Antibody Fv design against a DUF960 domain-containing protein

The target is a DUF960 domain-containing protein from Eubacteriales. Its site is formed mainly by strands carrying hydrophobic and charged side chains, together with loops rich in acidic residues. Nothing here has been assayed: the structures and all effects on binding are a model's predictions.

Target sequence: MFDKTKYLTRGVQEQLTIPLQRALWEMIDLLTIEKDYLQIFELTQISESQIHILHRQEVPGFSSELSIHGNLQKEKLKIYVIDDGDYSTMLLAEEY

Starting Fv: VH: QITLKESGPTLVKPTQTLTLTCTVSGFSLTRYDVHWIRQPPGKALEWLGVIRRNDKIYYNAAFMSRLTITKDNSKNQVVLTMNNMDPVDTATYYCARLDKLDPSKFYWGQGTLVTVSS VL: DIQMTQSPSSLSASVGDRVTITCKASQDIYDDLAWYQQKPGKAPKLLIYDADSRATGVPDRFSGSGYGTDFTFTISSLQPEDIATYFCQQYFSTPYTFGQGTKLEIK

Predicted structure:
């Protein structure tokens, strides 16, 4: 899972910097448990320079939190990363 | 025009196997998960399991020794099989699309009451 | 498994009253909580998703709030057609679990 062609939507291109996009893909790659096809990221701007990231999946259950340096255009964003077998897509939850 | 409809027997004897079919319309089983939930009369709903759009299956541990969920994407059908039925398994059985991807629109079937008695 | 504790189990109120129902999760479920209305012999109808968002076509008198473990559902001005059982559901992790329900009656 998440090891084939990777796509992202226009919304992700507009809302997330390339370093932030790469960080989310890396968090999926670092999972040591079985990966769910749906990866959920909840991003929150917690200061002028810090983003809080909640990474979770439903089955098997997993959640992890960290903060990174960066800026969002919005105070909060919800991101889905979905594996469809031959490809994976990063998108805003609102685009679904 | 998204619909789910449960079909199968309404009366089952103790120890028999229950088989219910969920027929879906307006969406593809390759794109959405389908869940099975039951509601004993006058009691809370109980989640039984899910068959994911990628064909992975997860069961509630309380029922997993007796449950099998299968699907046929081309027939738009999801099938629940529950072995060794008991009177406590009397409930309305629902199939539902409870996908986190679109939580604004959870879709439930109408439900089918299954009575387990001698 | 995540337990959902709902209160009260039943409630009687007059048309126009404000009604409040609560659910408590046994662990952090963030905002992965839904509220349903269920009338006798019918499937559940989604009212609120993600703790505080109204589903399509749901009247403004229905609202939800909360995050983490403590959640509240409110009907701001009770209408005659609101007679039903109301219950919460977490969808944070499987198995999905449900509150026992609150039976709402009009006096």
């Amino acid at each position: 899972m998440f090891d084939k062609t990777k796509y992202l939507t226009r919304g992700v291109q507009e809302q997330l910097t390339i370093p932030l996009q790469r960080a989310l893909w890396e968090m999926i790659d670092l999972l040591t448990i079985e990966k769910d096809y749906l990866q959920i990221f909840e991003l929150t701007q917690i200061s002028e320079s810090q983003i809080h990231i909640l990474h979770r999946q439903e089955v098997p259950g997993f959640s992890s939190e960290l903060s990174i340096h960066g800026n969002l255009q919005k105070e909060k964003l919800k991101i889905y990363v979905i594996d469809d077998g031959d490809y994976s897509t990063m998108l805003l939850a609102e685009e679904y | 025009q998204i619909t789910l409809k449960e079909s199968g027997p309404t009366l089952v004897k103790p120890t028999q196997t229950l088989t219910l079919t969920c027929t879906v319309s307006g969406f593809s089983l390759t794109r959405y998960d389908v869940h099975w939930i039951r509601q004993p009369p006058g009691k809370a709903l109980e989640w039984l399991g899910v068959i994911r759009r990628n064909d992975k299956i997860y069961y509630n541990a309380a029922f997993m020794s007796r449950l099998t969920i299968t699907k046929d994407n081309s027939k738009n059908q999801v099938v629940l099989t529950m072995n060794n039925m008991d009177p406590v398994d009397t409930a309305t059985y629902y199939c539902a699309r409870l996908d986190k991807l679109d939580p604004s629109k959870f879709y439930w079937g109408q439900g089918t009451l299954v009575t387990v008695s001698s | 498994d995540i337990q959902m504790t709902q209160s009260p189990s039943s409630l009687s109120a007059s048309v126009g009253d404000r009604v409040t129902i609560t659910c408590k999760a046994s662990q952090d479920i963030y905002d992965d909580l839904a509220w349903y209305q269920q009338k006798p012999g019918k499937a559940p109808k989604l009212l609120i998703y993600d703790a505080d968002s109204r589903a399509t076509g749901v009247p403004d008198r229905f609202s939800g709030s909360g995050y983490g473990t403590d959640f509240t559902f409110t009907i701001s001005s009770l209408q005659p057609e609101d007679i039903a059982t109301y219950f919460c559901q977490q969808y944070f992790s499987t198995p999905y679990t449900f509150g026992q329900g609150t039976k709402l009656e009009i006096k």

Numbering is sequential along each chain and follows no antibody scheme. Binder residues are marked VH or VL.

In the starting design, VH L101 of CDR-H3 rests on a hydrophobic patch made of target L38, Y80, I82 and Y96. CDR-H2 faces the acidic loops, where VH R52, R53 and K56 pair with target D36, D84 and E34, respectively. VH K100 and VL Y96 meet target E58, and VL D32 pairs with target R56. This design is the first baseline, meaning the best design so far, from which each mutant is made and against which it is compared.

VH Y58R/VL Y96T is predicted to diminish binding. In CDR-H2, VH R58 keeps the tyrosine's contact with target V59 and adds a hydrogen bond to the backbone of target E58. In CDR-L3, however, VL T96 loses the hydrogen bond and packing that tyrosine makes with target E58. That loss may outweigh the gain, although the mutations are not tested separately.

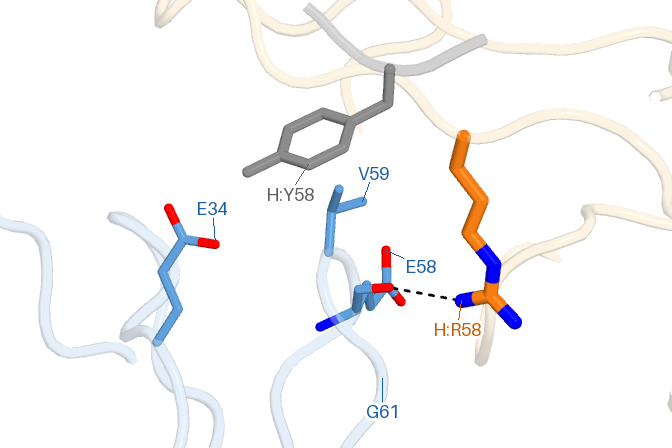
VH Y58R near target E34, E58, V59 and G61, with the old side chain in gray, the new one in orange and target residues in blue. Dashes in these pictures mark polar contacts in a single prediction; the text counts only contacts that most of the models share.

VH V34I/VL S53N is predicted to be neutral. Neither position, in CDR-H1 and CDR-L2 respectively, has a stable contact with the target before or after mutation, which probably explains the tolerance. The baseline stays as it is.

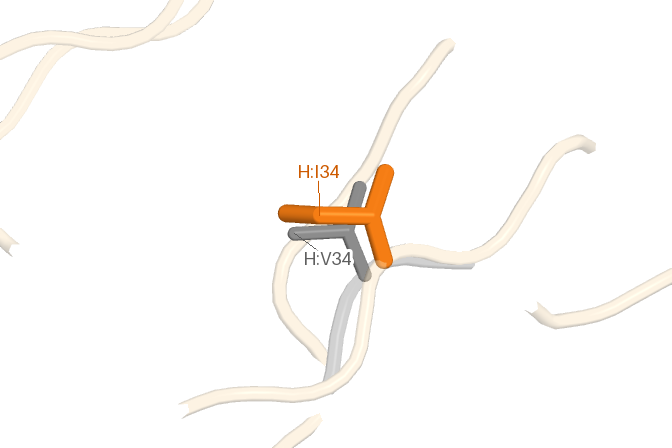
VH V34I, with no target residue near enough to be drawn.

With VH D33N, predicted affinity increases. This CDR-H1 residue hydrogen-bonds to target Y37 in either form, though asparagine no longer packs against the ring, and VH R52 gains a salt bridge to target E58. Removing a negative charge near the acidic loops plausibly eases repulsion and frees the arginine to engage the target. The mutation joins the baseline.

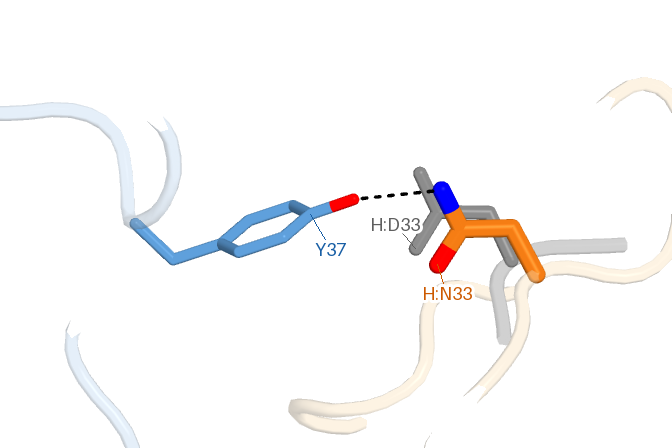
VH D33N beside target Y37.

VH P103R/VL T94Y is predicted to boost binding. Where proline makes no lasting contact, VH R103 of CDR-H3 lies against target Y80 and hydrogen-bonds to it, despite the nearby positive charge of target K78. In CDR-L3, VL Y94 covers target E58 and V59, which threonine only grazes. Elsewhere, VH Y32 trades packing for a hydrogen bond with target Y96, VH R53 reaches the backbone of target D83, and VL D31 pairs with target R56. Either larger side chain could account for the gain, and both are carried forward.

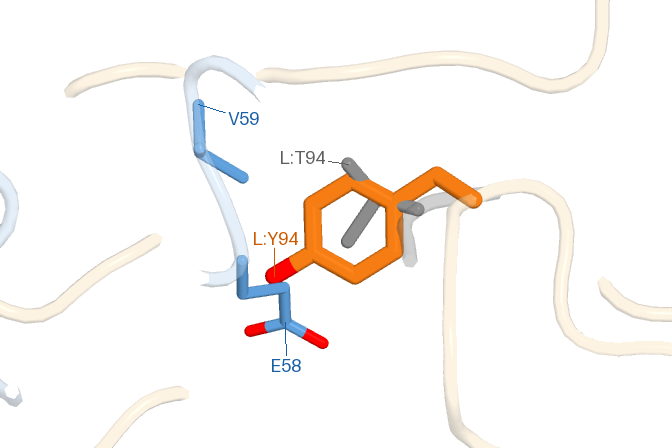
VL T94Y beside target E58 and V59.

For VH R31K/VL Y94G, predicted affinity decreases sharply. Lysine at VH 31 in CDR-H1 preserves the salt bridge to target D84, whereas glycine at VL 94 gives up the packing over target E58 and V59 and keeps only a faint contact with the former. The glycine is the likelier cause, since it removes contact surface and may loosen the loop.

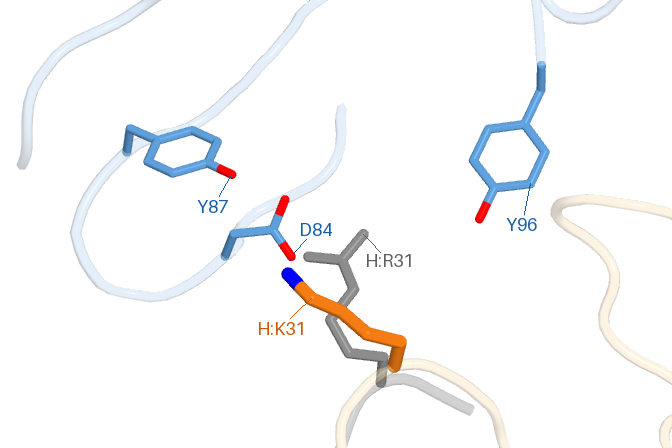
VH R31K with target D84, Y87 and Y96.

VH R52K/D102Y is predicted to be strongly deleterious. VH R52 spans target D36 and E58 while leaning on target V59, but lysine retains only the salt bridge to target E58. Its compact amine probably cannot cover the same ground as a broad guanidinium group. In CDR-H3, VH Y102 also makes less contact with target Y96 than the aspartate does, so both mutations may contribute.

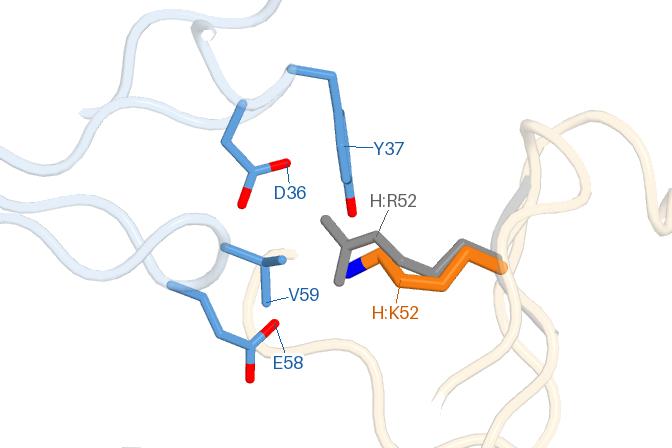
VH R52K with target D36, Y37, E58 and V59.

VH R52K/R103I is predicted to diminish binding greatly. The lysine again holds target E58 while letting go of target D36 and V59. Isoleucine at VH 103 removes the like-charge pairing with target K78, but also the hydrogen bond and packing with target Y80. Any relief from repulsion appears too small to offset the combined losses.

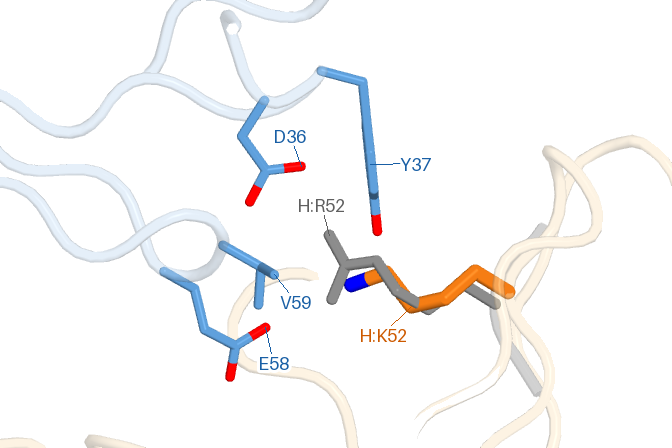
The VH R52K mutation among target D36, Y37, E58 and V59.

With VH R52N/D99R, predicted affinity decreases by a large margin. VH N52 has no stable target contact, and VH R99 takes over the salt bridges to target D36 and E58 from CDR-H3. The hydrogen bonds from VH D99 and VH N33 to target Y37 disappear, although the new arginine lies against that ring. Supplying the same charge from another position seems unable to replace the original arrangement.

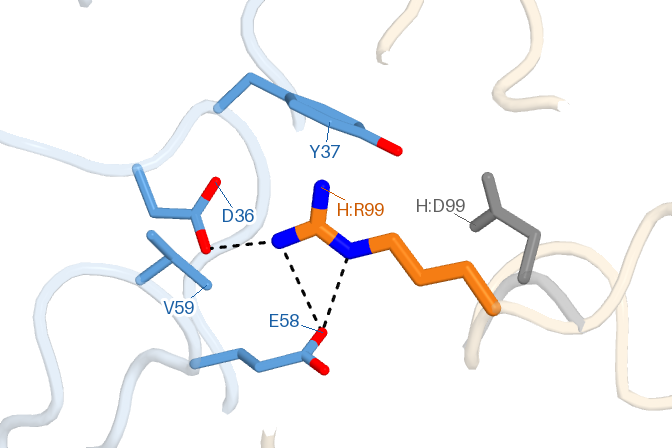
VH D99R with target D36, Y37, E58 and V59.

VH R53I/VL Y94L leaves predicted affinity about the same. VH I53 still sits against target Y37, but lacks the arginine's salt bridge to target D84 and its hydrogen bond to the backbone of target D83. VH R31 loses its pairing with target D84 too, suggesting that these polar contacts are dispensable here. VL L94 keeps the packing on target E58, so bulk may matter more there than an aromatic ring. Neither mutation is kept.

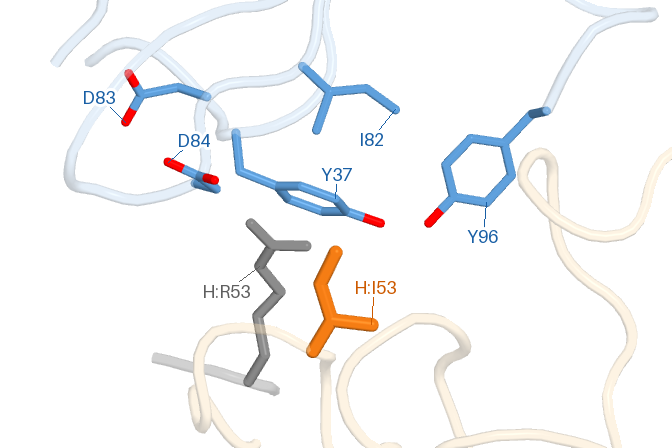
VH R53I with target Y37, I82, D83, D84 and Y96.

The predicted effect of VH R31T/D102L is neutral. Threonine drops the salt bridge to target D84, and leucine only brushes target Y96. Meanwhile VH K100 gains contact with target I40, and VH K105 hydrogen-bonds to the backbone of target Y96. These gains may compensate, or the lost contacts may count for little. The baseline is unchanged.

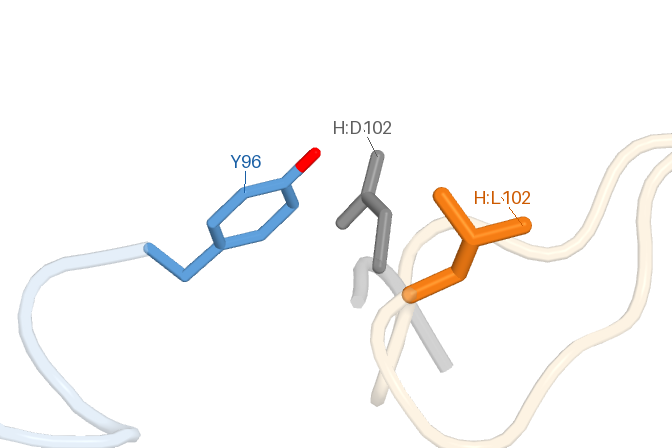
VH D102L beside target Y96.

VH L101P/VL F92L is predicted to be beneficial. Proline occupies the same patch of target L38, Y80, I82 and Y96, without the leucine's contact with target Y37, and neighbouring VH K100 now rests on target L38. VL 92 in CDR-L3 only skims target R56 and E58 in either form. The contacts do not clearly explain the gain, though proline might stiffen CDR-H3 in a suitable shape. Both mutations enter the baseline.

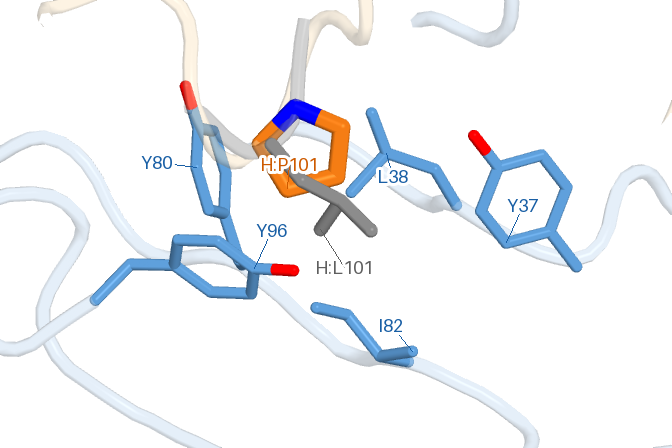
VH L101P with target Y37, L38, Y80, I82 and Y96.

Predicted affinity decreases with VH R53I/R103V. The isoleucine again keeps target Y37 while losing target D83 and D84. Valine gives up the hydrogen bond to target Y80, and VH K100 loses its salt bridge to target E58. Because VH R53I is tolerated in an earlier mutant, the loss of VH R103 is the more likely cause, although the backgrounds differ.

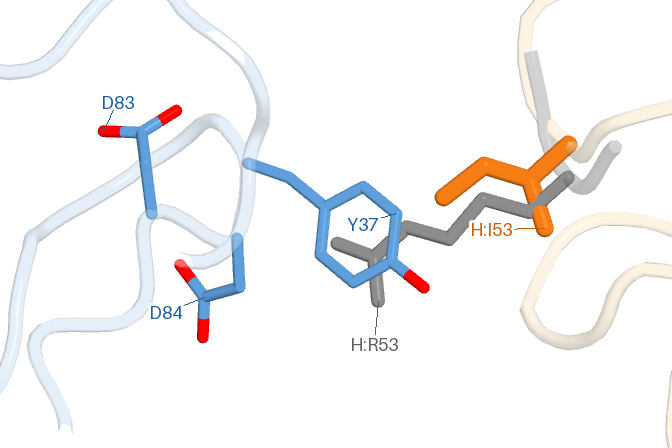
VH R53I near target Y37, D83 and D84.

VH R31N is predicted to be neutral. The arginine's packing and salt bridge with target D84 both vanish, and asparagine puts no stable contact in their place. As a single mutation, this is direct evidence that the pairing adds little to predicted affinity. The baseline retains arginine.

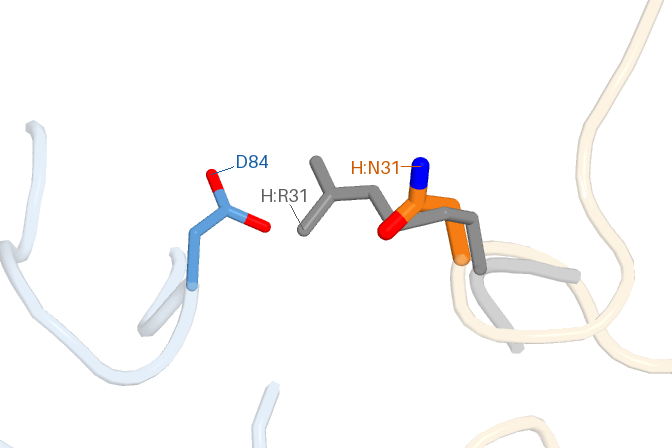
VH R31N beside target D84.

VH R52M/VL D32Y is predicted to diminish binding severely. Methionine lies against target Y37 and V59 but has no charge to offer target D36 and E58. In CDR-L1, VL Y32 replaces a salt bridge to target R56 with a hydrogen bond and packing. VH P101 also slips off target I82. Uncharged contacts appear to be a poor substitute for charge pairing at one or both mutated positions.

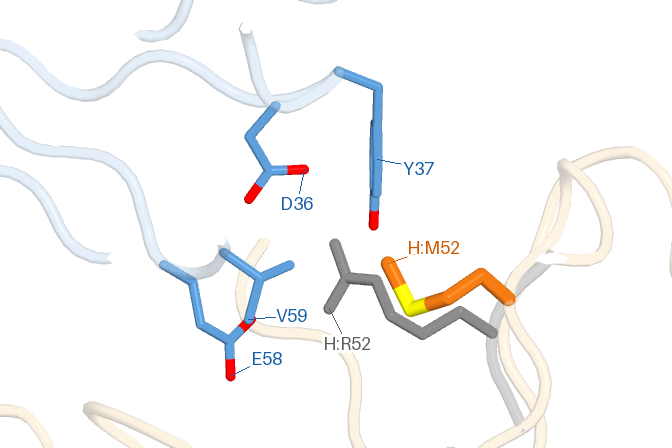
VH R52M with target D36, Y37, E58 and V59.

VH D99E/K100S brings a large decrease in predicted affinity. Glutamate preserves the hydrogen bond to target Y37. Serine, far shorter than lysine, loses the salt bridge to target E58 and the packing against target L38 and E58, leaving a glancing contact with target Y80. The lysine therefore looks valuable despite its closeness to target R56, though a cost from the longer glutamate cannot be excluded.

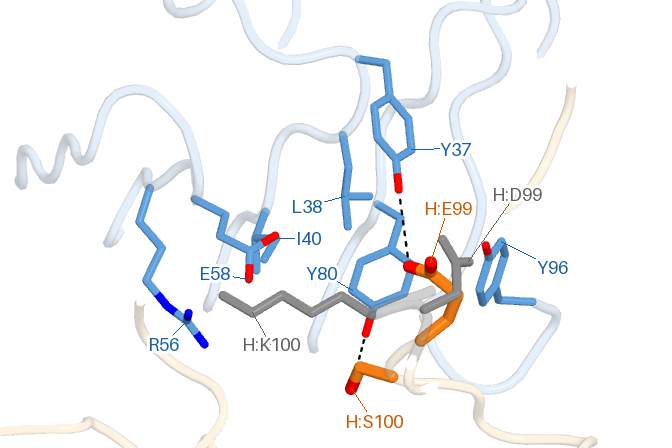
VH D99E/K100S with target Y37, L38, I40, R56, E58, Y80 and Y96.

With VH R31K/P101I, predicted affinity is essentially unchanged. VH K31 scarcely reaches target D84, in keeping with the tolerance of that position. VH I101 stays on target L38, I82 and Y96 while losing target Y80, which suggests that the patch accepts more than one shape of nonpolar side chain. The mutations are not carried forward.

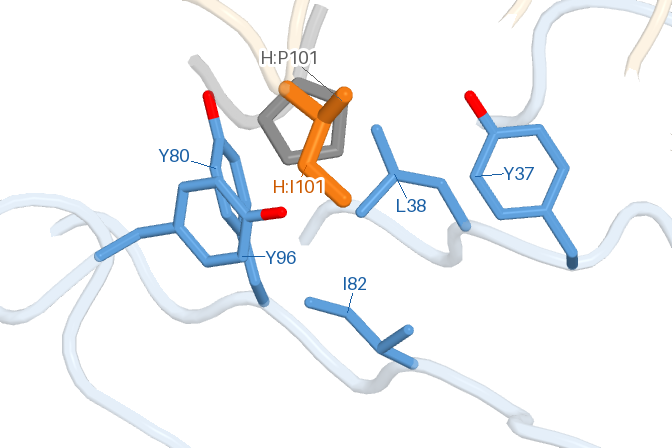
VH P101I with target Y37, L38, Y80, I82 and Y96.

VH P101L/R103P is predicted to be deleterious. Both positions return to their starting residues. Leucine contacts the same hydrophobic residues as proline, but VH K100 leaves target L38, and VH P103 cannot make the arginine's hydrogen bond to target Y80. This fits a useful role for VH R103, without separating it from the change at VH 101.

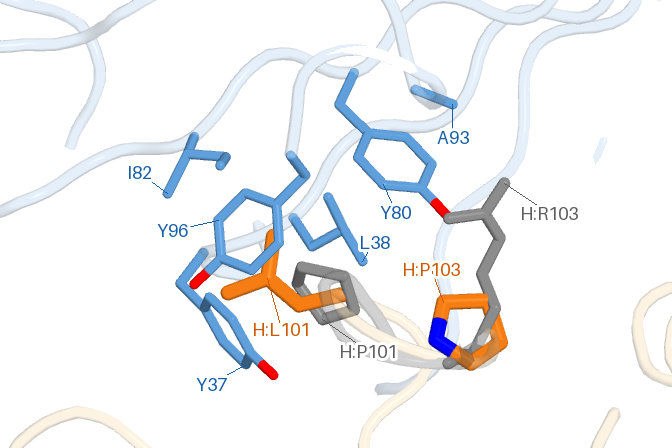
VH P101L/R103P with target Y37, L38, Y80, I82, A93 and Y96.

The best design overall carries VH D33N/L101P/P103R and VL F92L/T94Y. Its predicted affinity is far higher than that of the starting Fv, and its interface is modelled with confidence.

Final Fv: VH: QITLKESGPTLVKPTQTLTLTCTVSGFSLTRYNVHWIRQPPGKALEWLGVIRRNDKIYYNAAFMSRLTITKDNSKNQVVLTMNNMDPVDTATYYCARLDKPDRSKFYWGQGTLVTVSS VL: DIQMTQSPSSLSASVGDRVTITCKASQDIYDDLAWYQQKPGKAPKLLIYDADSRATGVPDRFSGSGYGTDFTFTISSLQPEDIATYFCQQYLSYPYTFGQGTKLEIK

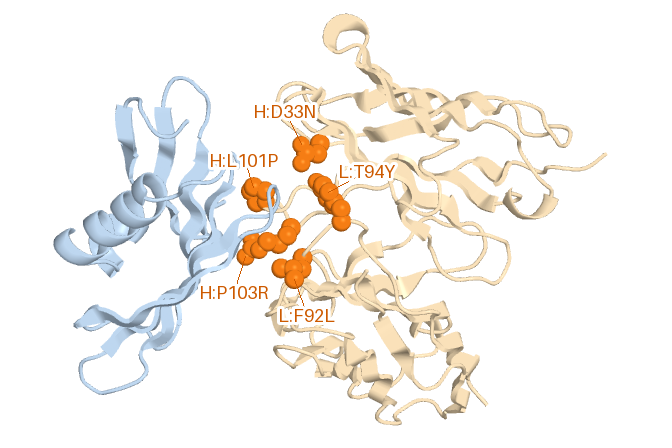
The whole final complex, with the target in pale blue, the binder in pale orange and the side chains that differ from the start as orange spheres.

Against this target, the predictions favor positive charge placed precisely at the acidic loop residues D36 and E58. Arginine at VH 52 spans both, and lysine at VH 100 supports the contact with target E58. Every mutant that replaces either has much lower predicted affinity, though each also carries another mutation. Beside them, target Y37 takes a hydrogen bond from VH D99, and neutral asparagine is preferred to aspartate at VH 33, the only gain traced to a single mutation.

The predictions also favor a nonpolar residue at VH 101, such as proline or isoleucine, on the patch of target L38, Y80, I82 and Y96. Arginine at VH 103 appears useful for reaching target Y80, as does a bulky tyrosine or leucine at VL 94 over target E58. The best design retains VL Y96 to hydrogen-bond with target E58 and an acidic VL D32 opposite target R56. Salt bridges to target D84 seem optional, leaving room to vary VH 31 and perhaps VH 53. The changes the predictions argue against are removing or relocating the arginine at VH 52, even in exchange for lysine, cutting back the side chains around target E58, and replacing VH R103 with a short nonpolar residue.